# Mutating a helical minibinder against a Cytophagales phage tail protein

The target is a phage tail protein from Cytophagales, or possibly one domain of it.

Target sequence: MPTFIGEIKLFAGNFIPRGWLACEGQTLAISDYSGLAALIGTYYGGNGTSTFQLPDFRGKTPIGAGDGKDLTPRVLGQSGGLEIVTLQQTQIPAHNHMITSTPKVVNNLSADSTGEIKCVATAGGTQSPAKAFPAQTKKLTGDDIYSTDLTAATSAMNSAALEIETSLQGNIEVAVESVCGMTGGNLAHENMQPWLCMNYIINWDGIFPSRD

The site combines a helical stretch, from Ile30 to Ala38, with the loop around Thr49 and the two ends of the chain, which contribute Pro2, Ile5 and the segment from Trp204 to Asp212. The 75-residue binder meets this surface with its first two helices.

Starting binder: GEEERKRKAMENLRYHLDDFKELAKNIKKANPDDPEFIEKVVDNAERDMRKYIEEMDLDDEEAEELIEELRELAN

This is the structural model for those sequences.
Amino acid sequence: MPTFIGEIKLFAGNFIPRGWLACEGQTLAISDYSGLAALIGTYYGGNGTSTFQLPDFRGKTPIGAGDGKDLTPRVLGQSGGLEIVTLQQTQIPAHNHMITSTPKVVNNLSADSTGEIKCVATAGGTQSPAKAFPAQTKKLTGDDIYSTDLTAATSAMNSAALEIETSLQGNIEVAVESVCGMTGGNLAHENMQPWLCMNYIINWDGIFPSRD
Amino acid sequence: GEEERKRKAMENLRYHLDDFKELAKNIKKANPDDPEFIEKVVDNAERDMRKYIEEMDLDDEEAEELIEELRELAN
């Protein structure tokens, strides 16, 4: 079978065969390629009066034109897609971050102690201070029941003579500092499947294709 | 049969001629002072149509009428 004008095929050689052109989006004069211009028109560019353009397959994969089932309609000459993408905020799935918390404790507690030595505000019944409370004198002698000589104090008064109460005041303050670390670099990444580069070539010197 | 094949091929040749007519109309509208441009378009179109005529083994009288119609686009 002869080759048709407008036929596109893959060619593995390092040159373009006679009668063919590389599909690189070049602008061509209609007068030089009248048959090809008549077939592909300006679907791929050009002014349609003196020039037209070839498809540009450099770095691109072809898809079929038409209304595919459950797919976006595509028209001849349409192009799209991105070689490189950067994810945007709305494209990130719901996720969590690890949080490191460092507590800082400040202890403001204090203790106060109070005490008293009990006494009896009425007349005493003994002159002995051992295990007794201080008491009032009642006789004409006016005897001092206690001594100011602290070096002679070898006995203990009643254990109930001194009560010590300790109260605790203040609080403990806890401050927690939490740090949520950053993650991700927001960098672009490739969006290409594994690929192998070959030449896309288009015929301009063959025969017109028949229509139904 | 053979006659139907040639009739369909002739019909397709007329489709190609109609495509060249539309192309020539647009070229003449945009380039009224450049007769060499349209002449070159028609020369190449004739070559392409003659390749089709030969490949499909079409009748010379009918095919030449279409070629003459194509050549008139250059006038």
């Amino acid at each position: 079978m002869p080759t048709f004008i407008g036929e596109i095929k893959l060619f593995a050689g390092n040159f373009i065969p006679r009668g063919w052109l590389a599909c690189e989006g070049q602008t061509l004069a209609i007068s030089d390629y009248s048959g090809l211009a008549a077939l592909i028109g300006t679907y791929y560019g050009g002014n349609g009066t003196s020039t037209f353009q070839l498809p540009d397959f450099r770095g691109k994969t072809p898809i079929g034109a038409g209304d595919g089932k459950d797919l976006t309609p595509r028209v001849l000459g349409q192009s799209g897609g991105l070689e490189i993408v950067t994810l945007q905020q709305t494209q990130i799935p719901a996720h969590n971050h690890m949080i490191t918390s460092t507590p800082k404790v400040v202890n403001n507690l204090s203790a106060d102690s109070t005490g008293e030595i009990k006494c009896v505000a009425t007349a005493g019944g003994t002159q002995s201070p051992a295990k007794a409370f201080p008491a009032q004198t009642k006789k004409l002698t006016g005897d001092d029941i206690y001594s100011t000589d602290l070096t002679a104090a070898t006995s203990a008064m009643n254990s109930a003579a001194l009560e010590i109460e300790t109260s605790l005041q203040g609080n403990i303050e806890v401050a927690v500092e939490s740090v949520c670390g950053m993650t991700g670099g927001n960098l672009a990444h490739e969006n290409m499947q594994p690929w192998l580069c070959m030449n896309y070539i288009i015929n301009w010197d063959g025969i017109f294709p028949s229509r139904d | 049969g053979e006659e139907e094949r040639k009739r369909k091929a002739m019909e397709n040749l007329r489709y190609h001629l109609d495509d060249f007519k539309e192309l020539a109309k647009n070229i003449k509208k945009a380039n009224p002072d450049d007769p060499e441009f349209i002449e070159k378009v028609v020369d190449n179109a004739e070559r392409d149509m003659r390749k089709y005529i030969e490949e499909m083994d079409l009748d010379d009288e009918e095919a030449e009428e279409l070629i003459e119609e194509l050549r008139e686009l250059a006038n």

All structures and binding effects here are computed, and none has been tested experimentally. Each mutant is made from, and compared with, the working design, meaning the best one so far.

## 1. I27L + Y52A

Given I27L + Y52A, the mutant is expected to bind far more weakly than the starting design. Originally, binder Ile27 rests against target Thr49, while binder Tyr52 lies on Phe208 and hydrogen-bonds to Ser210. The mutant has no reliable docked position, and this pairing cannot tell us which mutation is responsible.

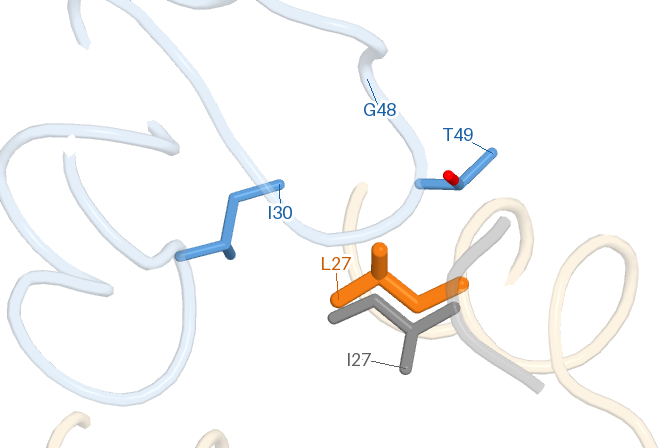
I27L near target Ile30, Gly48 and Thr49, with the old side chain gray, the new one orange and target residues blue. Dashes in these pictures mark polar contacts in a single prediction; the description keeps to bonds found in a majority of the models.

## 2. D19W

The predicted consequence of D19W for complex formation is a large loss. Binder Asp19 forms a salt bridge with target Arg211, whereas the tryptophan mutant cannot be placed with confidence. The charge pair is necessarily gone, but the bulky indole may also be hard to accommodate.

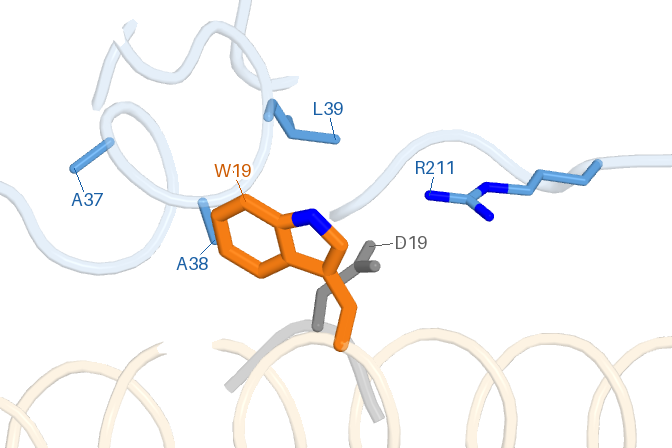
D19W laid onto the earlier design's pose, with target Ala37, Ala38, Leu39 and Arg211.

## 3. V41D

The V41D substitution sharply reduces predicted affinity. Binder Val41 sits against target Ile30 and Ser31, with a backbone hydrogen bond to Ser34. With aspartate, no convincing complex emerges, plausibly because a carboxylate is costly to bury against isoleucine.

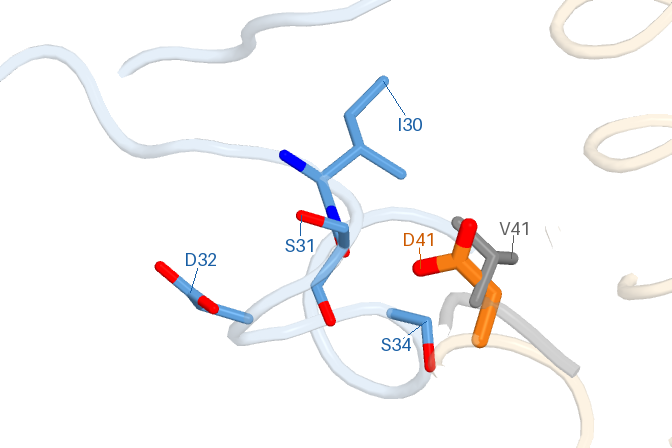
V41D beside target Ile30, Ser31, Asp32 and Ser34.

## 4. V41P

With V41P on the binder, modeled binding is far down, and the docking is again uncertain. Proline gives up the branched side chain that meets target Ile30 and Ser31. It also lacks an amide hydrogen, so it probably distorts the second helix.

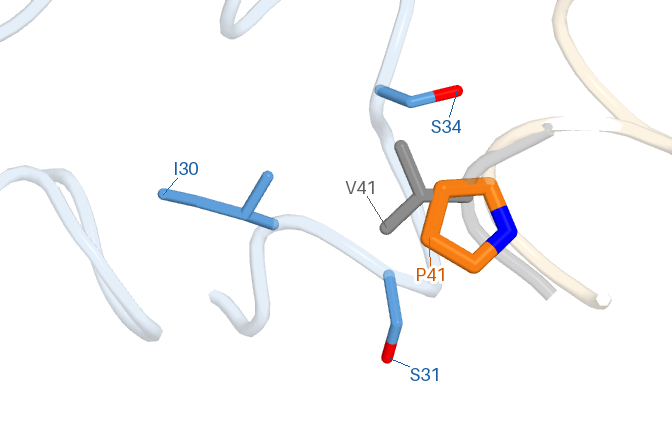
V41P beside target Ile30, Ser31 and Ser34.

## 5. I27L

Given I27L alone, binding is expected to fall well short of the working design. The contact of binder Ile27 with target Thr49 gives way to no dependable pose at all. Leucine only moves a branch, so shape seems to matter here. This mutation is enough to account for the first mutant's result, leaving the effect of Y52A unknown.

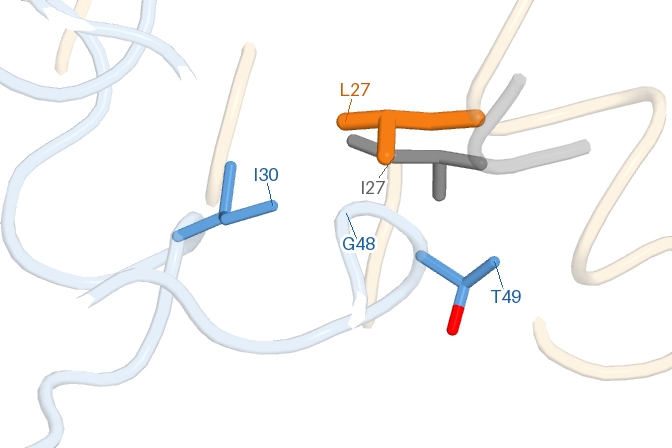
I27L near target Ile30, Gly48 and Thr49.

## 6. A45L

For A45L, the predicted effect on complex formation is a gain. Binder Ala45 only grazes target Ser34, while leucine reaches it properly, presumably filling spare room. Binder Phe20 loses contact with Ser34 and Gly35, and Val41 loses its backbone hydrogen bond to Ser34, but the trade appears worthwhile. A45L enters the working design.

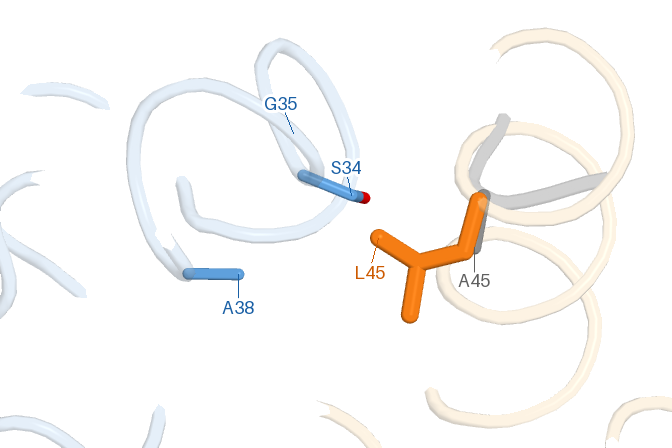
A45L facing target Ser34, Gly35 and Ala38.

## 7. L17Y

The L17Y substitution lowers predicted affinity. Neither side chain at binder position 17 contacts the target consistently. Elsewhere, binder Ile27 gains target Ile30, but Asn12 leaves Arg211 and Tyr52 loses its hydrogen bond to Ser210. Any effect is probably indirect, and these shifts do not clearly explain it.

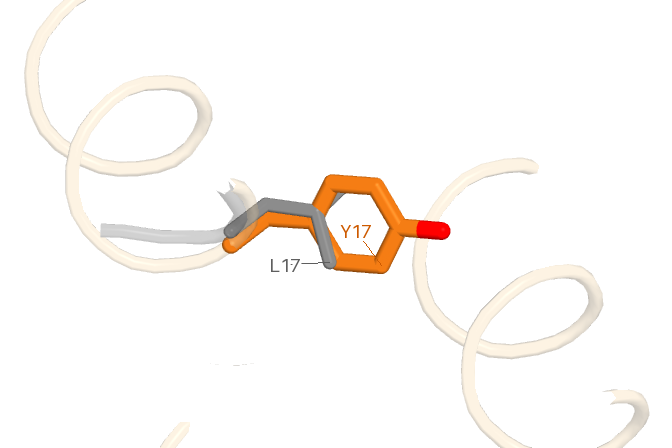
L17Y, with no target residue close enough to draw.

## 8. D19L + L23F

With D19L + L23F on the binder, modeled binding is up. Leu19 gives up the salt bridge to target Arg211 and just brushes Ala38 and Leu39. Phe23 keeps the old leucine's contacts with target Ile30 and Ala38 and adds Ala37, a small nonpolar patch that should suit a flat ring.

Binder Ile27 also gains target Ile30, and Met49 reaches Phe208. Binder Asn12 trades its Arg211 packing for a hydrogen bond to the Pro209 backbone, while Tyr52 loses its bond to Ser210. Neither mutation can be credited alone, though the salt bridge is evidently dispensable in this setting. Both are carried forward.

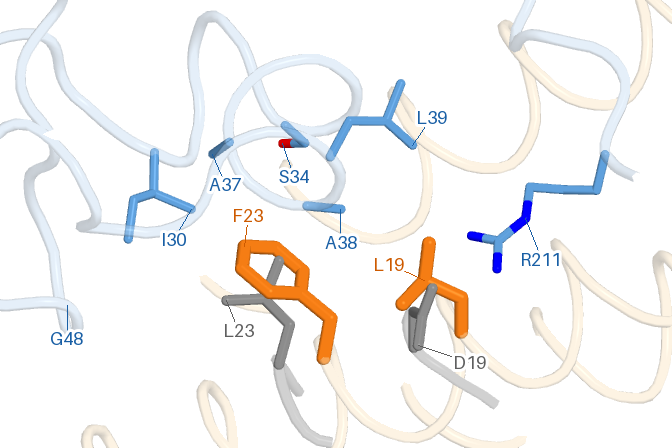
D19L + L23F with target Ile30, Ala37, Ala38, Leu39 and Arg211.

## 9. V41L

Given V41L, the mutant is expected to bind less well than the working design. Leucine leaves target Ile30 and Ser31 for Ser34, where it packs and restores the backbone hydrogen bond. Taken with aspartate and proline, this suggests that the position needs valine's compact, branched fit, and that hydrophobicity alone is insufficient.

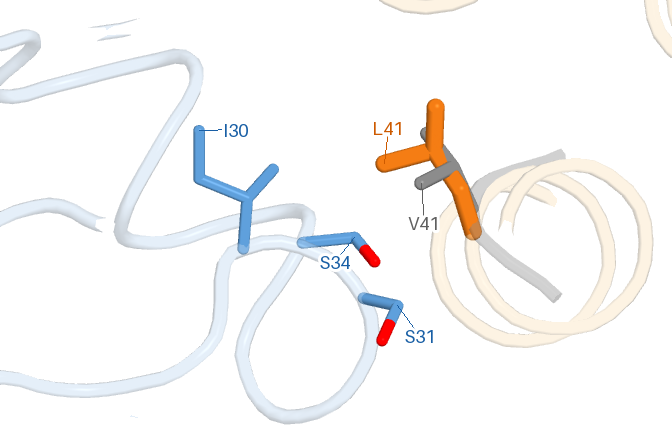
V41L beside target Ile30, Ser31 and Ser34.

## 10. F23Y

The computed consequence of F23Y is a loss in binding. Binder Tyr23 covers target Ile30, Ala37 and Ala38 just as phenylalanine does, so the contacts offer no explanation. One possibility is that the added hydroxyl sheds water without finding a partner.

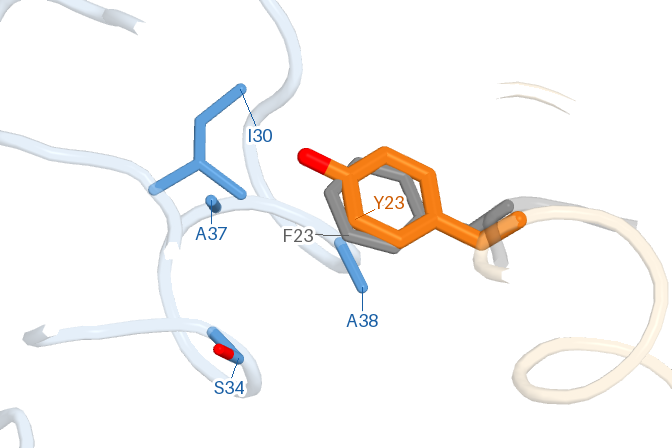
F23Y against target Ile30, Ser34, Ala37 and Ala38.

## 11. K40R

The K40R substitution is roughly neutral for predicted affinity. Like lysine, arginine lies along target Ser31 and forms a salt bridge with Asp32. Either long, positive side chain seems to serve, and Lys40 stays.

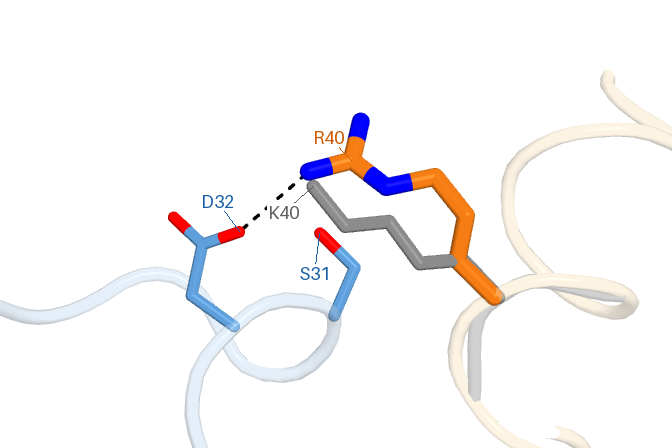
K40R beside target Ser31 and Asp32.

## 12. L13Y

With L13Y on the binder, modeled binding is essentially flat. Leu13 contacts target Phe208, whereas tyrosine hardly reaches it. That contact probably contributes little, and the mutation is not kept.

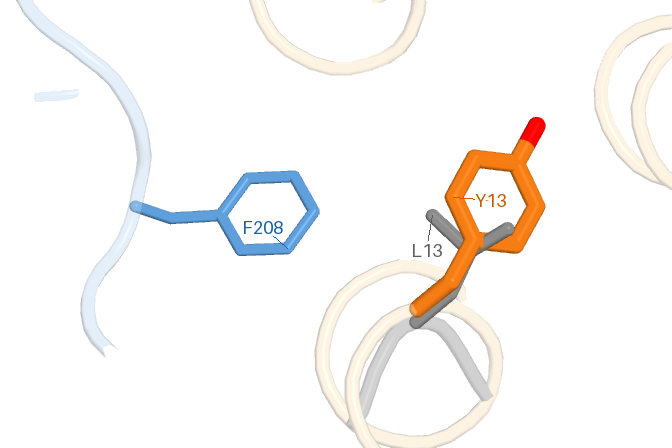
L13Y near target Phe208.

## 13. E55R

Given E55R, the mutant is expected to roughly equal the working design. Binder Glu55 touches target Pro2 and Ile207, and arginine retains only Ile207. Tolerance of a charge reversal suggests that the aliphatic stem matters more than the tip. Glu55 remains.

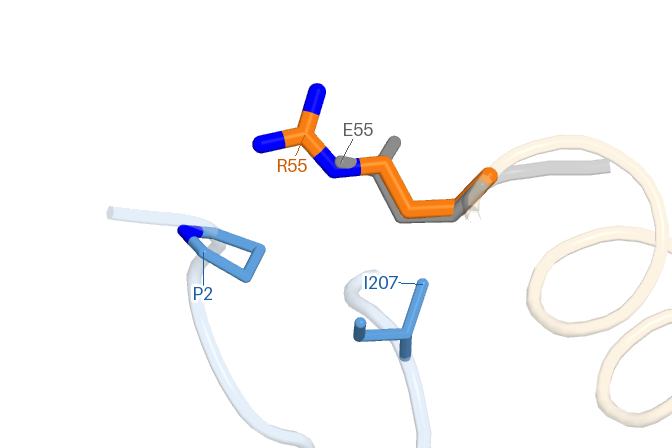
E55R near target Pro2 and Ile207.

## 14. H16I

For H16I, the predicted result is a gain in complex formation. Histidine and isoleucine both lie against target Phe208, but a wholly nonpolar side chain is plausibly the better partner for that ring. Binder Asn12 moves its hydrogen bond from the Pro209 backbone to Ser210. Binder Asp48 loses target Ile5 and Met49 loses Phe208, apparently at an affordable cost. H16I joins the working design.

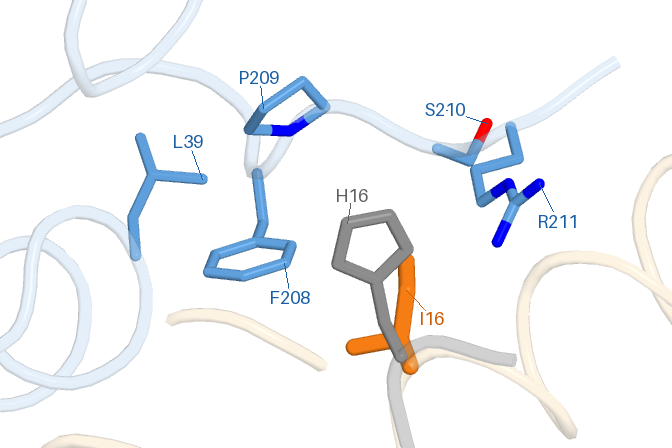
H16I with target Leu39, Phe208, Pro209, Ser210 and Arg211.

## 15. E68R

The E68R substitution leaves predicted affinity about unchanged. Position 68 is on the binder's third helix, and neither residue makes lasting contact with the target. Its charge appears unimportant, and Glu68 is retained.

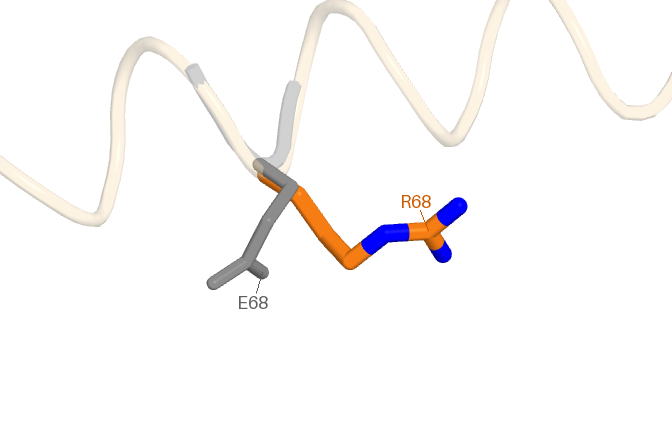
E68R, with no target residue close enough to draw.

## 16. L17Y

With L17Y on the current working design, modeled binding is about level. Position 17 still stays clear of the target, although binder Leu19 now settles against Ala38. The earlier penalty may therefore depend on the surrounding sequence, but with no gain, Leu17 stays.

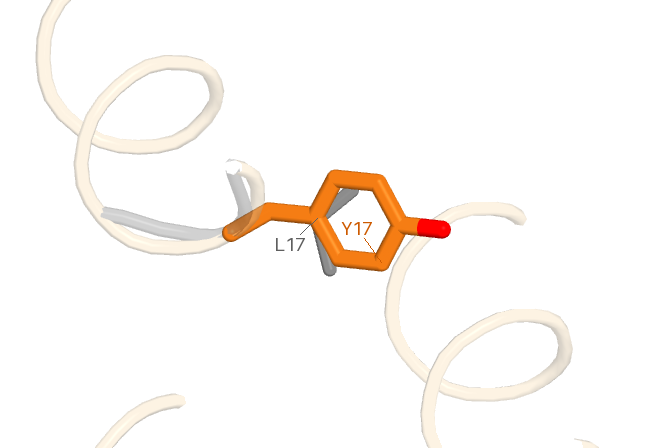
L17Y in the updated binder, with no target residue close enough to draw.

## 17. A30I

Given A30I, binding is expected to fall short of the working design. Both side chains touch target Thr49, but with isoleucine, binder Ile27 loses Thr49, Val41 loses target Ile30, and Lys40 loses its salt bridge to Asp32. Binder Asn44 gains only a contact with Ser34. The extra bulk probably wedges this end of the interface apart.

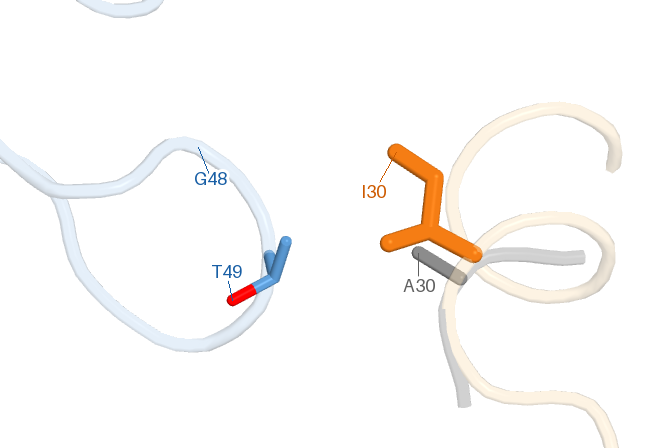
A30I beside target Gly48 and Thr49.

## The final design and what the target asks for

The best design carries H16I + D19L + L23F + A45L. It has a confidently modeled interface and is predicted to bind far better than the starting design.

Final binder: GEEERKRKAMENLRYILDLFKEFAKNIKKANPDDPEFIEKVVDNLERDMRKYIEEMDLDDEEAEELIEELRELAN

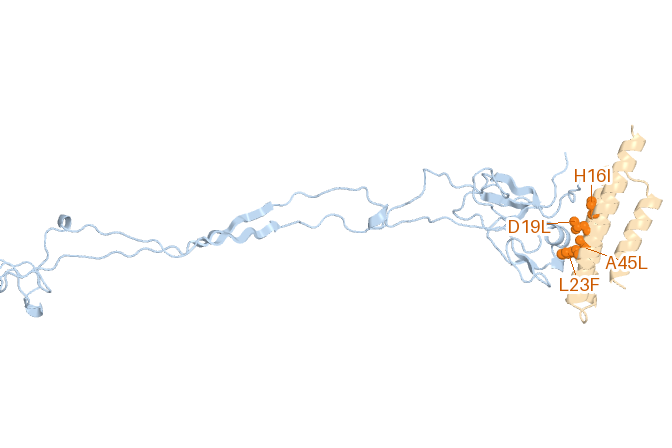
The final complex, with the target pale blue, the binder pale orange and the mutated side chains as orange spheres.

The predictions favor a closely fitted nonpolar center. In the final model, binder Ile16, Leu19 and Phe20 gather on target Phe208, Phe23 covers target Ile30, Ala37 and Ala38, and Leu45 meets Ser34. Toward the target's Ile30 and Thr49, exact shape appears decisive: the models prefer beta-branched Ile27 and Val41, and a small alanine at binder position 30.

Polar contacts complete the interface. Binder position 40 pairs with target Asp32 as either lysine or arginine. Binder Lys51 pairs with Asp205, Asn12 hydrogen-bonds to Ser210, and Asn31, Asn44 and Asp48 bond to the target backbone, though none of these was varied. Positions 13, 55 and 68 tolerate the changes tried without benefit.

The predictions argue against tryptophan at binder position 19, a ring hydroxyl at 23, leucine at 27, extra bulk at 30, and aspartate, proline or leucine at 41.